The target was a polyketide cyclase/dehydrase/lipid transport protein from Actinomycetes: MKVITVTRATTASPETVWELFADVPGRIRWDDELESAIIEGRFGLGARGRVKLKGQPERDWEIVECVRPQRYTDRFFLPLRGTMDWAHAITPTASGCEVTFDITVAGPTAPVLRPIMRAILTRALPPTVDKLVAVAEGRVAKA

The starting binder was this nanobody, numbered sequentially along its chain: DVQLVESGGGLVQPGGSLRLSCAASESILRHSAMAWYRQGPGEQRELVAVILSDGKTFYADSVKGRFTISRDNAKNMVYLLMSNLRPEDTAVYYCNRLNFEPWGQGTQVTVSS

Predicted complex (target, then binder):
């Protein structure tokens, strides 16, 4: 079930944006909702890790799609056999690229979770993607 | 380690009302989305109601208009007011922060004539 889609244009290259996604622990530079993230091994299909978001439990995730530097998807595992997928796409343009975040939920709780996650992410996700773009363009100091 | 204890369950007739309570061991509710879940006989556990930290509420379609989730942050309490109860509402009801594990013991609600 689709939750929300956010797209932003940037003058940064697809490779620059990819490097920000691939530096999993370093995502705290652009994601203000993130307390910590850990990846086990190399960034790529089947990679696993843990994430801690503000106000949320520590959560396991797995990369279920990864095509450098075009797209990848994090799958977060929720109670009651639920999942939340964060699909990321980087689409080249004449002056840089567009970055798209596409969030979906699945499993038995999805009908109730979808409107909840939409309410939360409508406030939180656009500013996060704006900050990602700002960092990718060099407008925010490195941490 | 936050502890959450459910109470207020019991036997009630169809059409009746019951208020469930969930006591938190710490002042966590101000910043947490809180949820009620239930598990009926032979059924899988399901998400019933959610209240966000800003007070916005969400309900499963099966309980909309009959159940009300609320909270009192000063008392570290979450409530589920259940009205117009039906036999299919018979379940063990669990309180937790949304998407957190593990689960408490729950409180049994039985709707039977």
């Amino acid at each position: 079930m689709k939750v929300i889609t956010v797209t932003r244009a940037t003058t940064a290259s697809p490779e620059t944006v990819w490097e920000l996604f691939a530096d999993v622990p370093g995502r705290i530079r652009w994601d203000d909702e993130l307390e910590s993230a850990i990846i086990e091994g190399r960034f790529g299909l089947g990679a696993r890790g843990r994430v801690k978001l503000k106000g949320q439990p520590e959560r396991d995730w797995e990369i279920v799609e990864c095509v450098r530097p075009q797209r990848y998807t994090d799958r977060f595992f929720l109670p009651l056999r639920g999942t939340m997928d964060w699909a990321h796409a980087i689409t080249p343009t004449a002056s840089g690229c567009e970055v798209t975040f596409d969030i979906t939920v699945a499993g038995p709780t999805a009908p109730v979770l979808r409107p909840i996650m939409r309410a939360i992410l409508t406030r939180a996700l656009p500013p996060t993607v704006d900050k990602l773009v700002a960092v990718a363009e060099g407008r925010v100091a490195k941490a | 380690d936050v502890q959450l204890v459910e109470s207020g369950g019991g036997l009630v007739q169809p059409g009746g009302s019951l208020r469930l309570s969930c006591a938190a061991s710490e002042s966590i509710l101000r910043h947490s989305a809180m949820a009620w879940y239930r598990q009926g006989p032979g059924e899988q556990r399901e998400l019933v109601a959610v209240i966000l930290s800003d007070g916005k509420t969400f309900y499963a379609d099966s309980v909309k208009g009959r159940f009300t989730i609320s909270r009192d942050n000063a008392k570290n309490m979450v409530y589920l007011l259940m009205s117009n109860l039906r036999p299919e509402d018979t379940a063990v009801y669990y309180c937790n922060r949304l998407n957190f594990e593990p689960w408490g013991q729950g409180t049994q609600v039985t709707v039977s004539s």

All structures were predicted, and every verdict on binding was computed from them rather than measured.

Round 1 tried Val50Leu/Leu98His/Glu101Arg. The binder's Val50, in CDR2, rested against target Ile116, while its CDR3 residues Leu98 and Glu101 met target Leu113 and Pro79, respectively. With these substitutions, the predicted verdict for binding was impairment. The variant could not be placed reliably on the target, so no particular contact could be blamed.

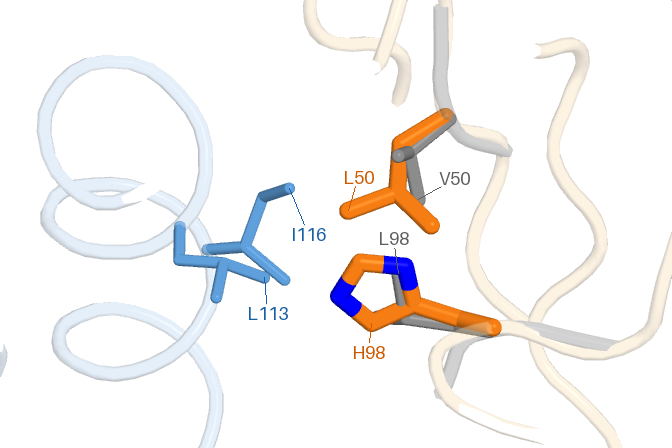
Leu98His and Val50Leu overlaid on the earlier pose near target Leu113 and Ile116, with old side chains gray, new ones orange and target residues blue. Each close-up shows one of several predicted models, with close polar atoms joined by dashes; the description keeps to bonds found in a majority of the models.

Round 2, again from the starting design, made Val50Phe/Asp54Gly/Lys56Ser in CDR2. Val50 lay on target Ile116, while Asp54 and Lys56 only grazed target Arg123 and Ala119. The modelled complex became less stable. No dependable binding mode emerged. Both rounds had enlarged Val50, which might mean room there was limited, but neither changed it alone.

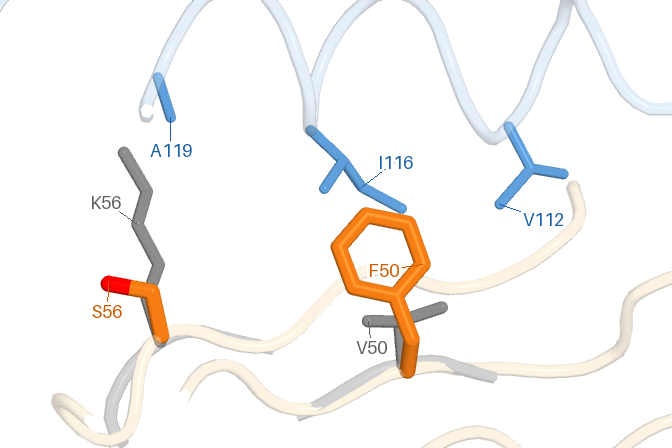
Val50Phe and Lys56Ser overlaid on the earlier pose, with target Val112, Ile116 and Ala119.

Round 3 introduced Asn99Phe in CDR3. The asparagine touched target Pro79 and made a backbone hydrogen bond to target Arg59. The computed outcome was a large stabilization. The hydrogen bond dropped out, but the ring nestled among target Leu78, Pro79, Leu113 and Met117. Nearby, binder Phe100 picked up target Gly55, and binder Leu98 let go of target Leu113. A large nonpolar ring probably filled this greasy pocket between strand and helix as a small polar amide could not. This variant became the current lead.

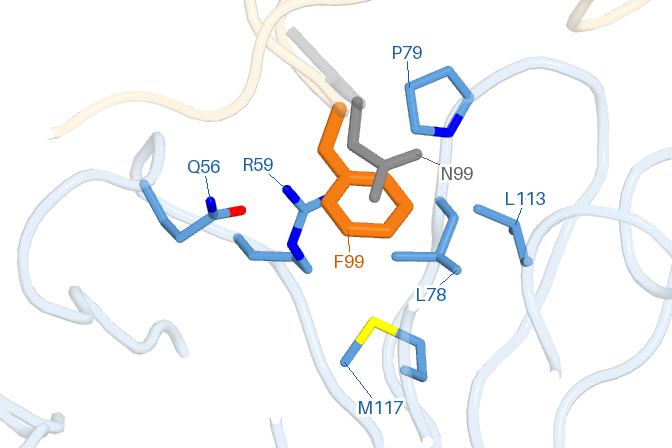
Asn99Phe with target Leu78, Pro79, Leu113 and Met117.

Round 4 tested Phe58Leu in CDR2, where the current lead's ring lay across Pro115, Ile116 and Ala119 of the target helix. According to the prediction, the binder became far worse at holding the target. Leucine kept Pro115 and Ile116 but lost Ala119, suggesting that covering this stretch of helix took a broad, flat side chain.

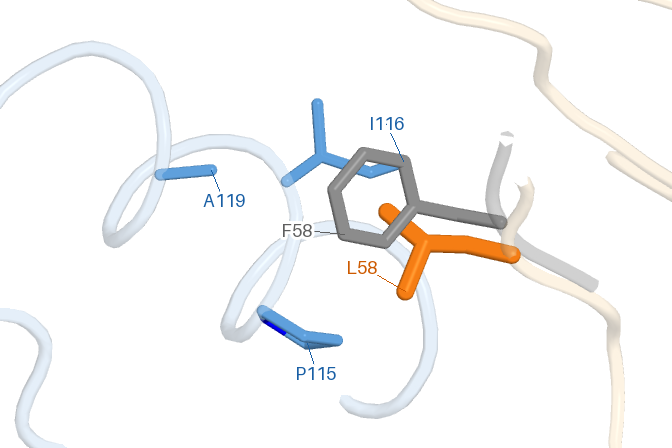
Phe58Leu with target Pro115, Ile116 and Ala119.

Round 5 made Phe99Gly, at the ring seated among target Leu78, Pro79, Leu113 and Met117. The verdict for predicted binding was severe impairment. The binder no longer had a well-defined position, presumably because glycine left the pocket empty and loosened CDR3.

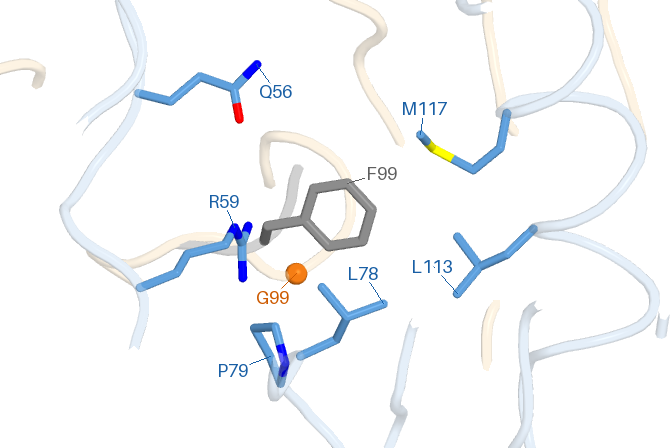
Phe99Gly with target Leu78, Pro79, Leu113 and Met117.

Round 6 combined Phe58Leu/Phe99Met/Phe100Val. Phe58 covered the target helix, Phe99 occupied the pocket, and Phe100 leaned on the target loop of Gly55, Gln56 and Pro57. With these changes, the complex was expected to be much less stable. Its geometry was too uncertain to interpret, though Phe58Leu had already been costly alone.

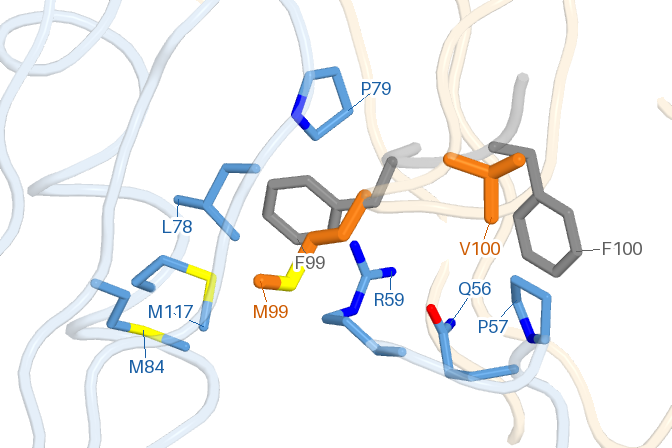
Phe99Met and Phe100Val with target Gln56, Pro57, Leu78, Pro79 and Met117.

Round 7 brought Val50Leu/Phe58Met/Phe99Gln. Val50 and Phe58 shared target Ile116, and Phe99 sat in the pocket. The predicted outcome was strong destabilization, with no trustworthy placement of the binder. A polar amide plausibly suited the pocket poorly, but its effect could not be separated from the others.

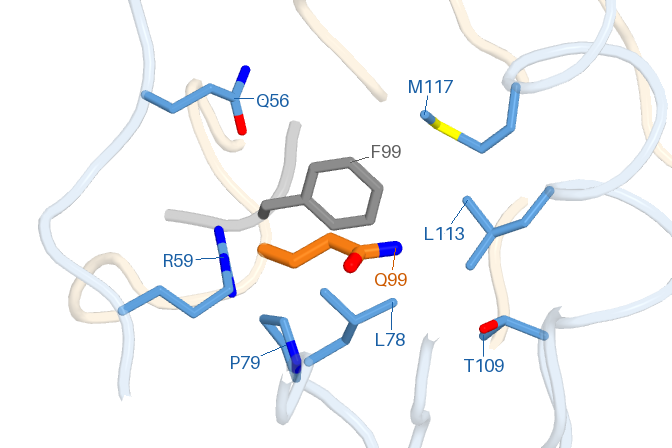
Phe99Gln overlaid on the earlier pose, with target Leu78, Pro79, Leu113 and Met117.

Round 8 changed the same helix and pocket contacts through Val50Ile/Phe58Trp/Phe99Ser. The prediction made this binder far worse at holding the target, and its orientation was again unresolved. Losing the Phe99 ring could have been enough, so the round said little about isoleucine or tryptophan individually.

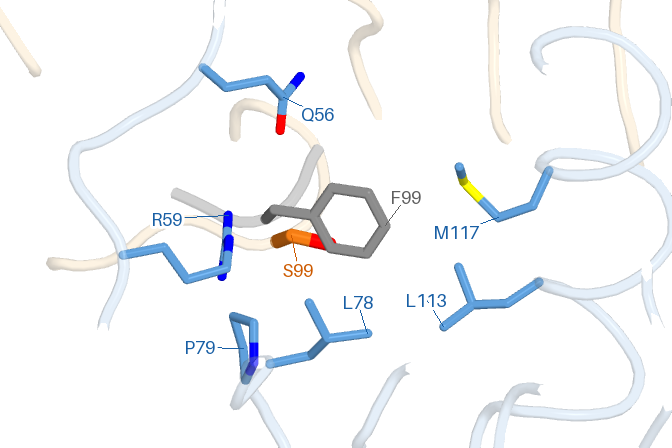
Phe99Ser overlaid on the earlier pose, with target Leu78, Pro79, Leu113 and Met117.

Round 9 tried Asp54Asn/Lys56Glu/Phe100Trp. In the current lead, Asp54 formed a salt bridge with target Arg123, Lys56 had no lasting partner, and Phe100 lay on target Gly55, Gln56 and Pro57. The computed verdict for binding was improvement. Asn54 only brushed Arg123, but Glu56 took over the salt bridge. Trp100 kept the loop contacts and added a hydrogen bond to the backbone of target Gly55.

An indole can donate a hydrogen bond where a phenyl ring cannot, and glutamate is a more natural neighbour for arginine than lysine is. Either could have helped, but neither was tested alone. All three substitutions joined Asn99Phe in the current lead.

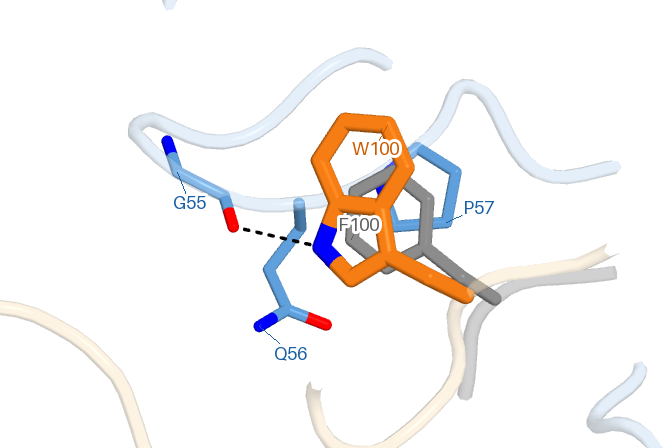
Phe100Trp with target Gly55, Gln56 and Pro57.

Round 10 introduced Leu52Gly/Phe58Asp/Phe99Met. Leu52, in CDR2, touched target Ile120, and Phe58 covered the adjoining helix surface. Phe99 filled the pocket, and in this lead also made the backbone hydrogen bond to target Arg59. The modelled complex was far less stable and had no reliable arrangement. Stripping away nonpolar surface while setting a charge against a hydrophobic helix was a likely cause.

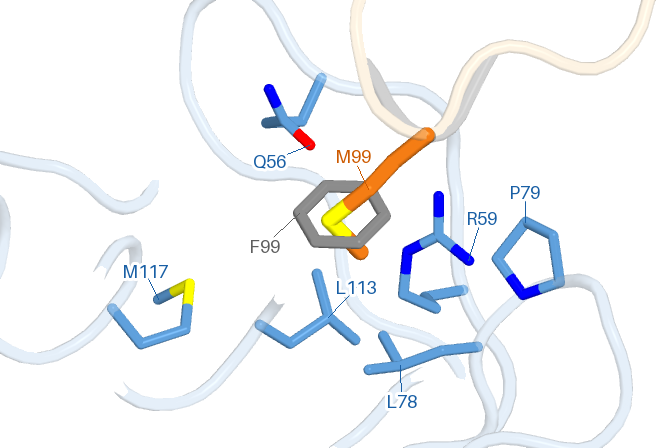
Phe99Met overlaid on the earlier pose, with target Arg59, Leu78, Pro79, Leu113 and Met117.

Round 11 made Asn54Trp/Glu56Asp/Leu98Gly. Asn54 skimmed target Arg123, Glu56 paired with it, and Leu98 lightly touched target Gln56 and Ile116. The outcome was a large predicted destabilization. Trp54 spread over target Ala119, Ile120 and Arg123, but Asp56 and Gly98 held nothing consistently, and the binder shifted. Its Arg97 engaged target Gly55 and Gln56, its Phe99 traded target Arg59 and Leu78 for Ile116, and its framework Leu47 left target Leu113. The new contacts apparently did not repay the broken salt bridge and disturbed pocket.

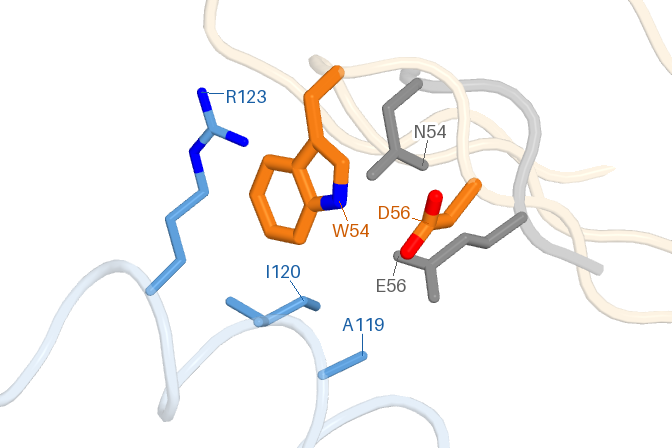
Asn54Trp and Glu56Asp with target Ala119, Ile120 and Arg123.

Round 12 tested His31Asn in CDR1, where the histidine made no persistent contact with the target. According to the prediction, the binder was about as good at holding the target as before. Asparagine found no partner either, consistent with a position outside the interface, and it was not kept.

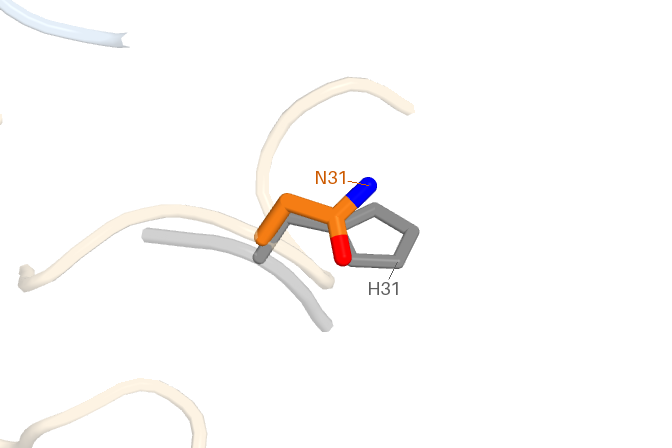
His31Asn, with no target residue near enough to be drawn.

Round 13 combined Asn54Tyr/Tyr59Val/Leu98Val. The old residues made only glancing contacts: Asn54 with target Arg123, CDR2's Tyr59 with target Val112, and Leu98 with target Gln56 and Ile116. The predicted verdict was heavy impairment of binding. Tyr54 lay against Arg123, while neither valine steadily reached the target. These modest contact changes did not explain so large a loss.

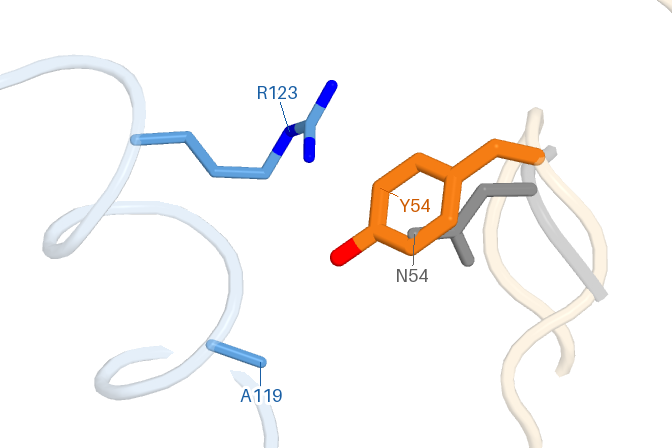
Asn54Tyr with target Ala119 and Arg123.

Round 14 tried Leu98Trp alone, replacing the leucine that grazed target Gln56 and Ile116. With tryptophan there, the complex was computed to be much less stable. Yet the indole contacted target Leu113, Ile116, Met117 and Ile120, and binder Phe99 gained packing against target Arg59, although binder Leu47 lost target Leu113. The bulky ring may have crowded a surface that Phe99 and Leu47 already used.

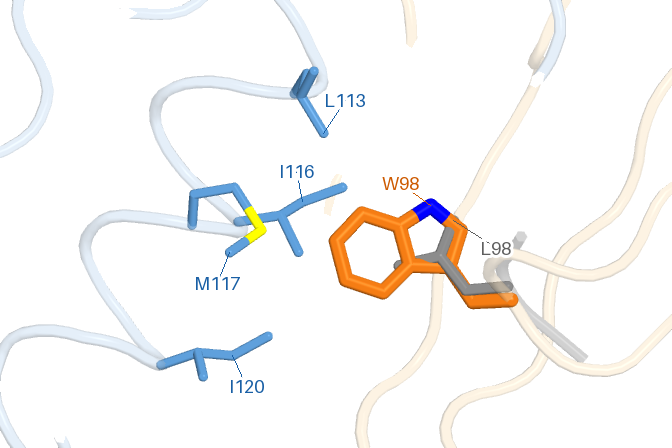
Leu98Trp with target Leu113, Ile116, Met117 and Ile120.

Round 15 made Phe58Met, at the ring spanning target Pro115, Ile116 and Ala119. In the model, this greatly destabilized the complex. Like leucine, methionine retained Pro115 and Ile116 and missed Ala119, strengthening the inference that shape mattered here as well as hydrophobicity.

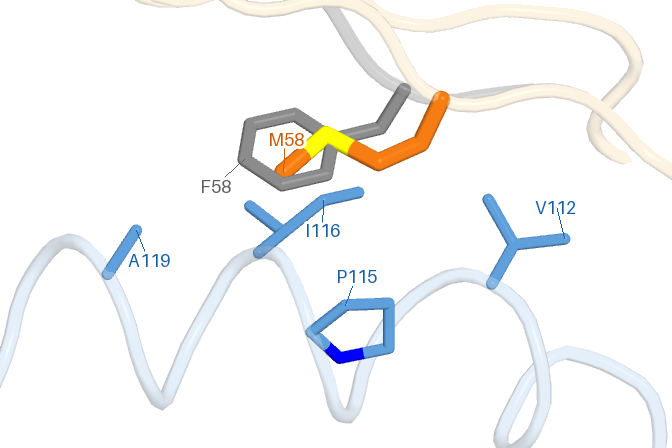
Phe58Met with target Val112, Pro115, Ile116 and Ala119.

Round 16 introduced Tyr59Gly, where the binder's tyrosine made marginal contact with target Val112. The predicted hold on the target was essentially no better or worse. Glycine kept that faint contact, so the ring seemed dispensable, but the current lead stayed as it was.

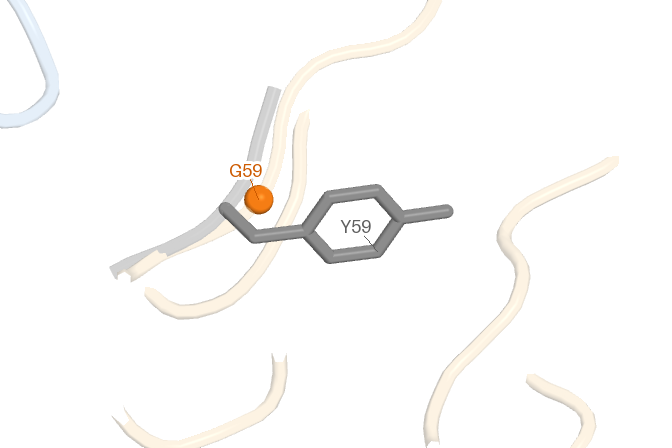
Tyr59Gly, with no target residue close enough to be shown.

Round 17 tested Phe99Met by itself. Phe99 touched target Leu78, Pro79, Leu113 and Met117, with a backbone hydrogen bond to target Arg59. The computed verdict for binding was severe impairment. Methionine preserved the hydrogen bond and reached Leu78 and Leu113, but lost Pro79 and Met117, while binder Leu47 slipped off target Leu113. A slender, flexible chain probably filled only part of the pocket.

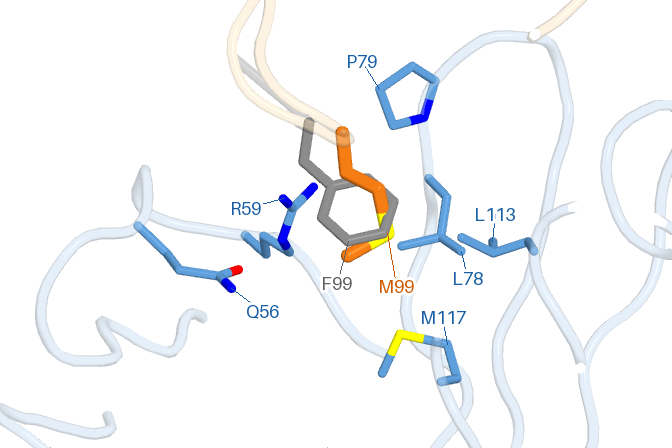
Phe99Met with target Arg59, Leu78, Pro79, Leu113 and Met117.

The best design was therefore that of round 9, carrying Asp54Asn/Lys56Glu/Asn99Phe/Phe100Trp. It had a confidently modelled interface and was predicted to bind far better than the starting nanobody.

Its sequence was: DVQLVESGGGLVQPGGSLRLSCAASESILRHSAMAWYRQGPGEQRELVAVILSNGETFYADSVKGRFTISRDNAKNMVYLLMSNLRPEDTAVYYCNRLFWEPWGQGTQVTVSS

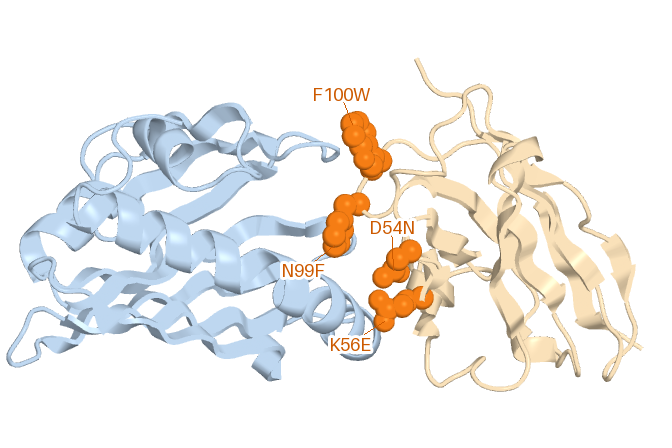
The whole final complex, with the target pale blue, the binder pale orange and the side chains that differ from the start as orange spheres.

For this target, the predictions favored well-fitted aromatic rings on a largely hydrophobic surface. The clearest needs were phenylalanine at binder position 99, in the pocket of target Leu78, Pro79, Leu113 and Met117, and phenylalanine at 58, across target Pro115, Ile116 and Ala119. Around them, the binder's aliphatic Leu47, Val50 and Leu52 lined the target helix, its framework Tyr37 and Arg45 met target Leu80, and its Glu101 met target Pro79. Tryptophan at 100, bonded to target Gly55, and glutamate at 56, paired with target Arg123, were favored as a set with Asn54.

The predictions argued against glycine or methionine at 99, leucine or methionine at 58, and tryptophan at 98, despite its added contacts. Larger residues at 50, aromatics at 54 and smaller residues at 98 also fared poorly, though they were tried only in combinations.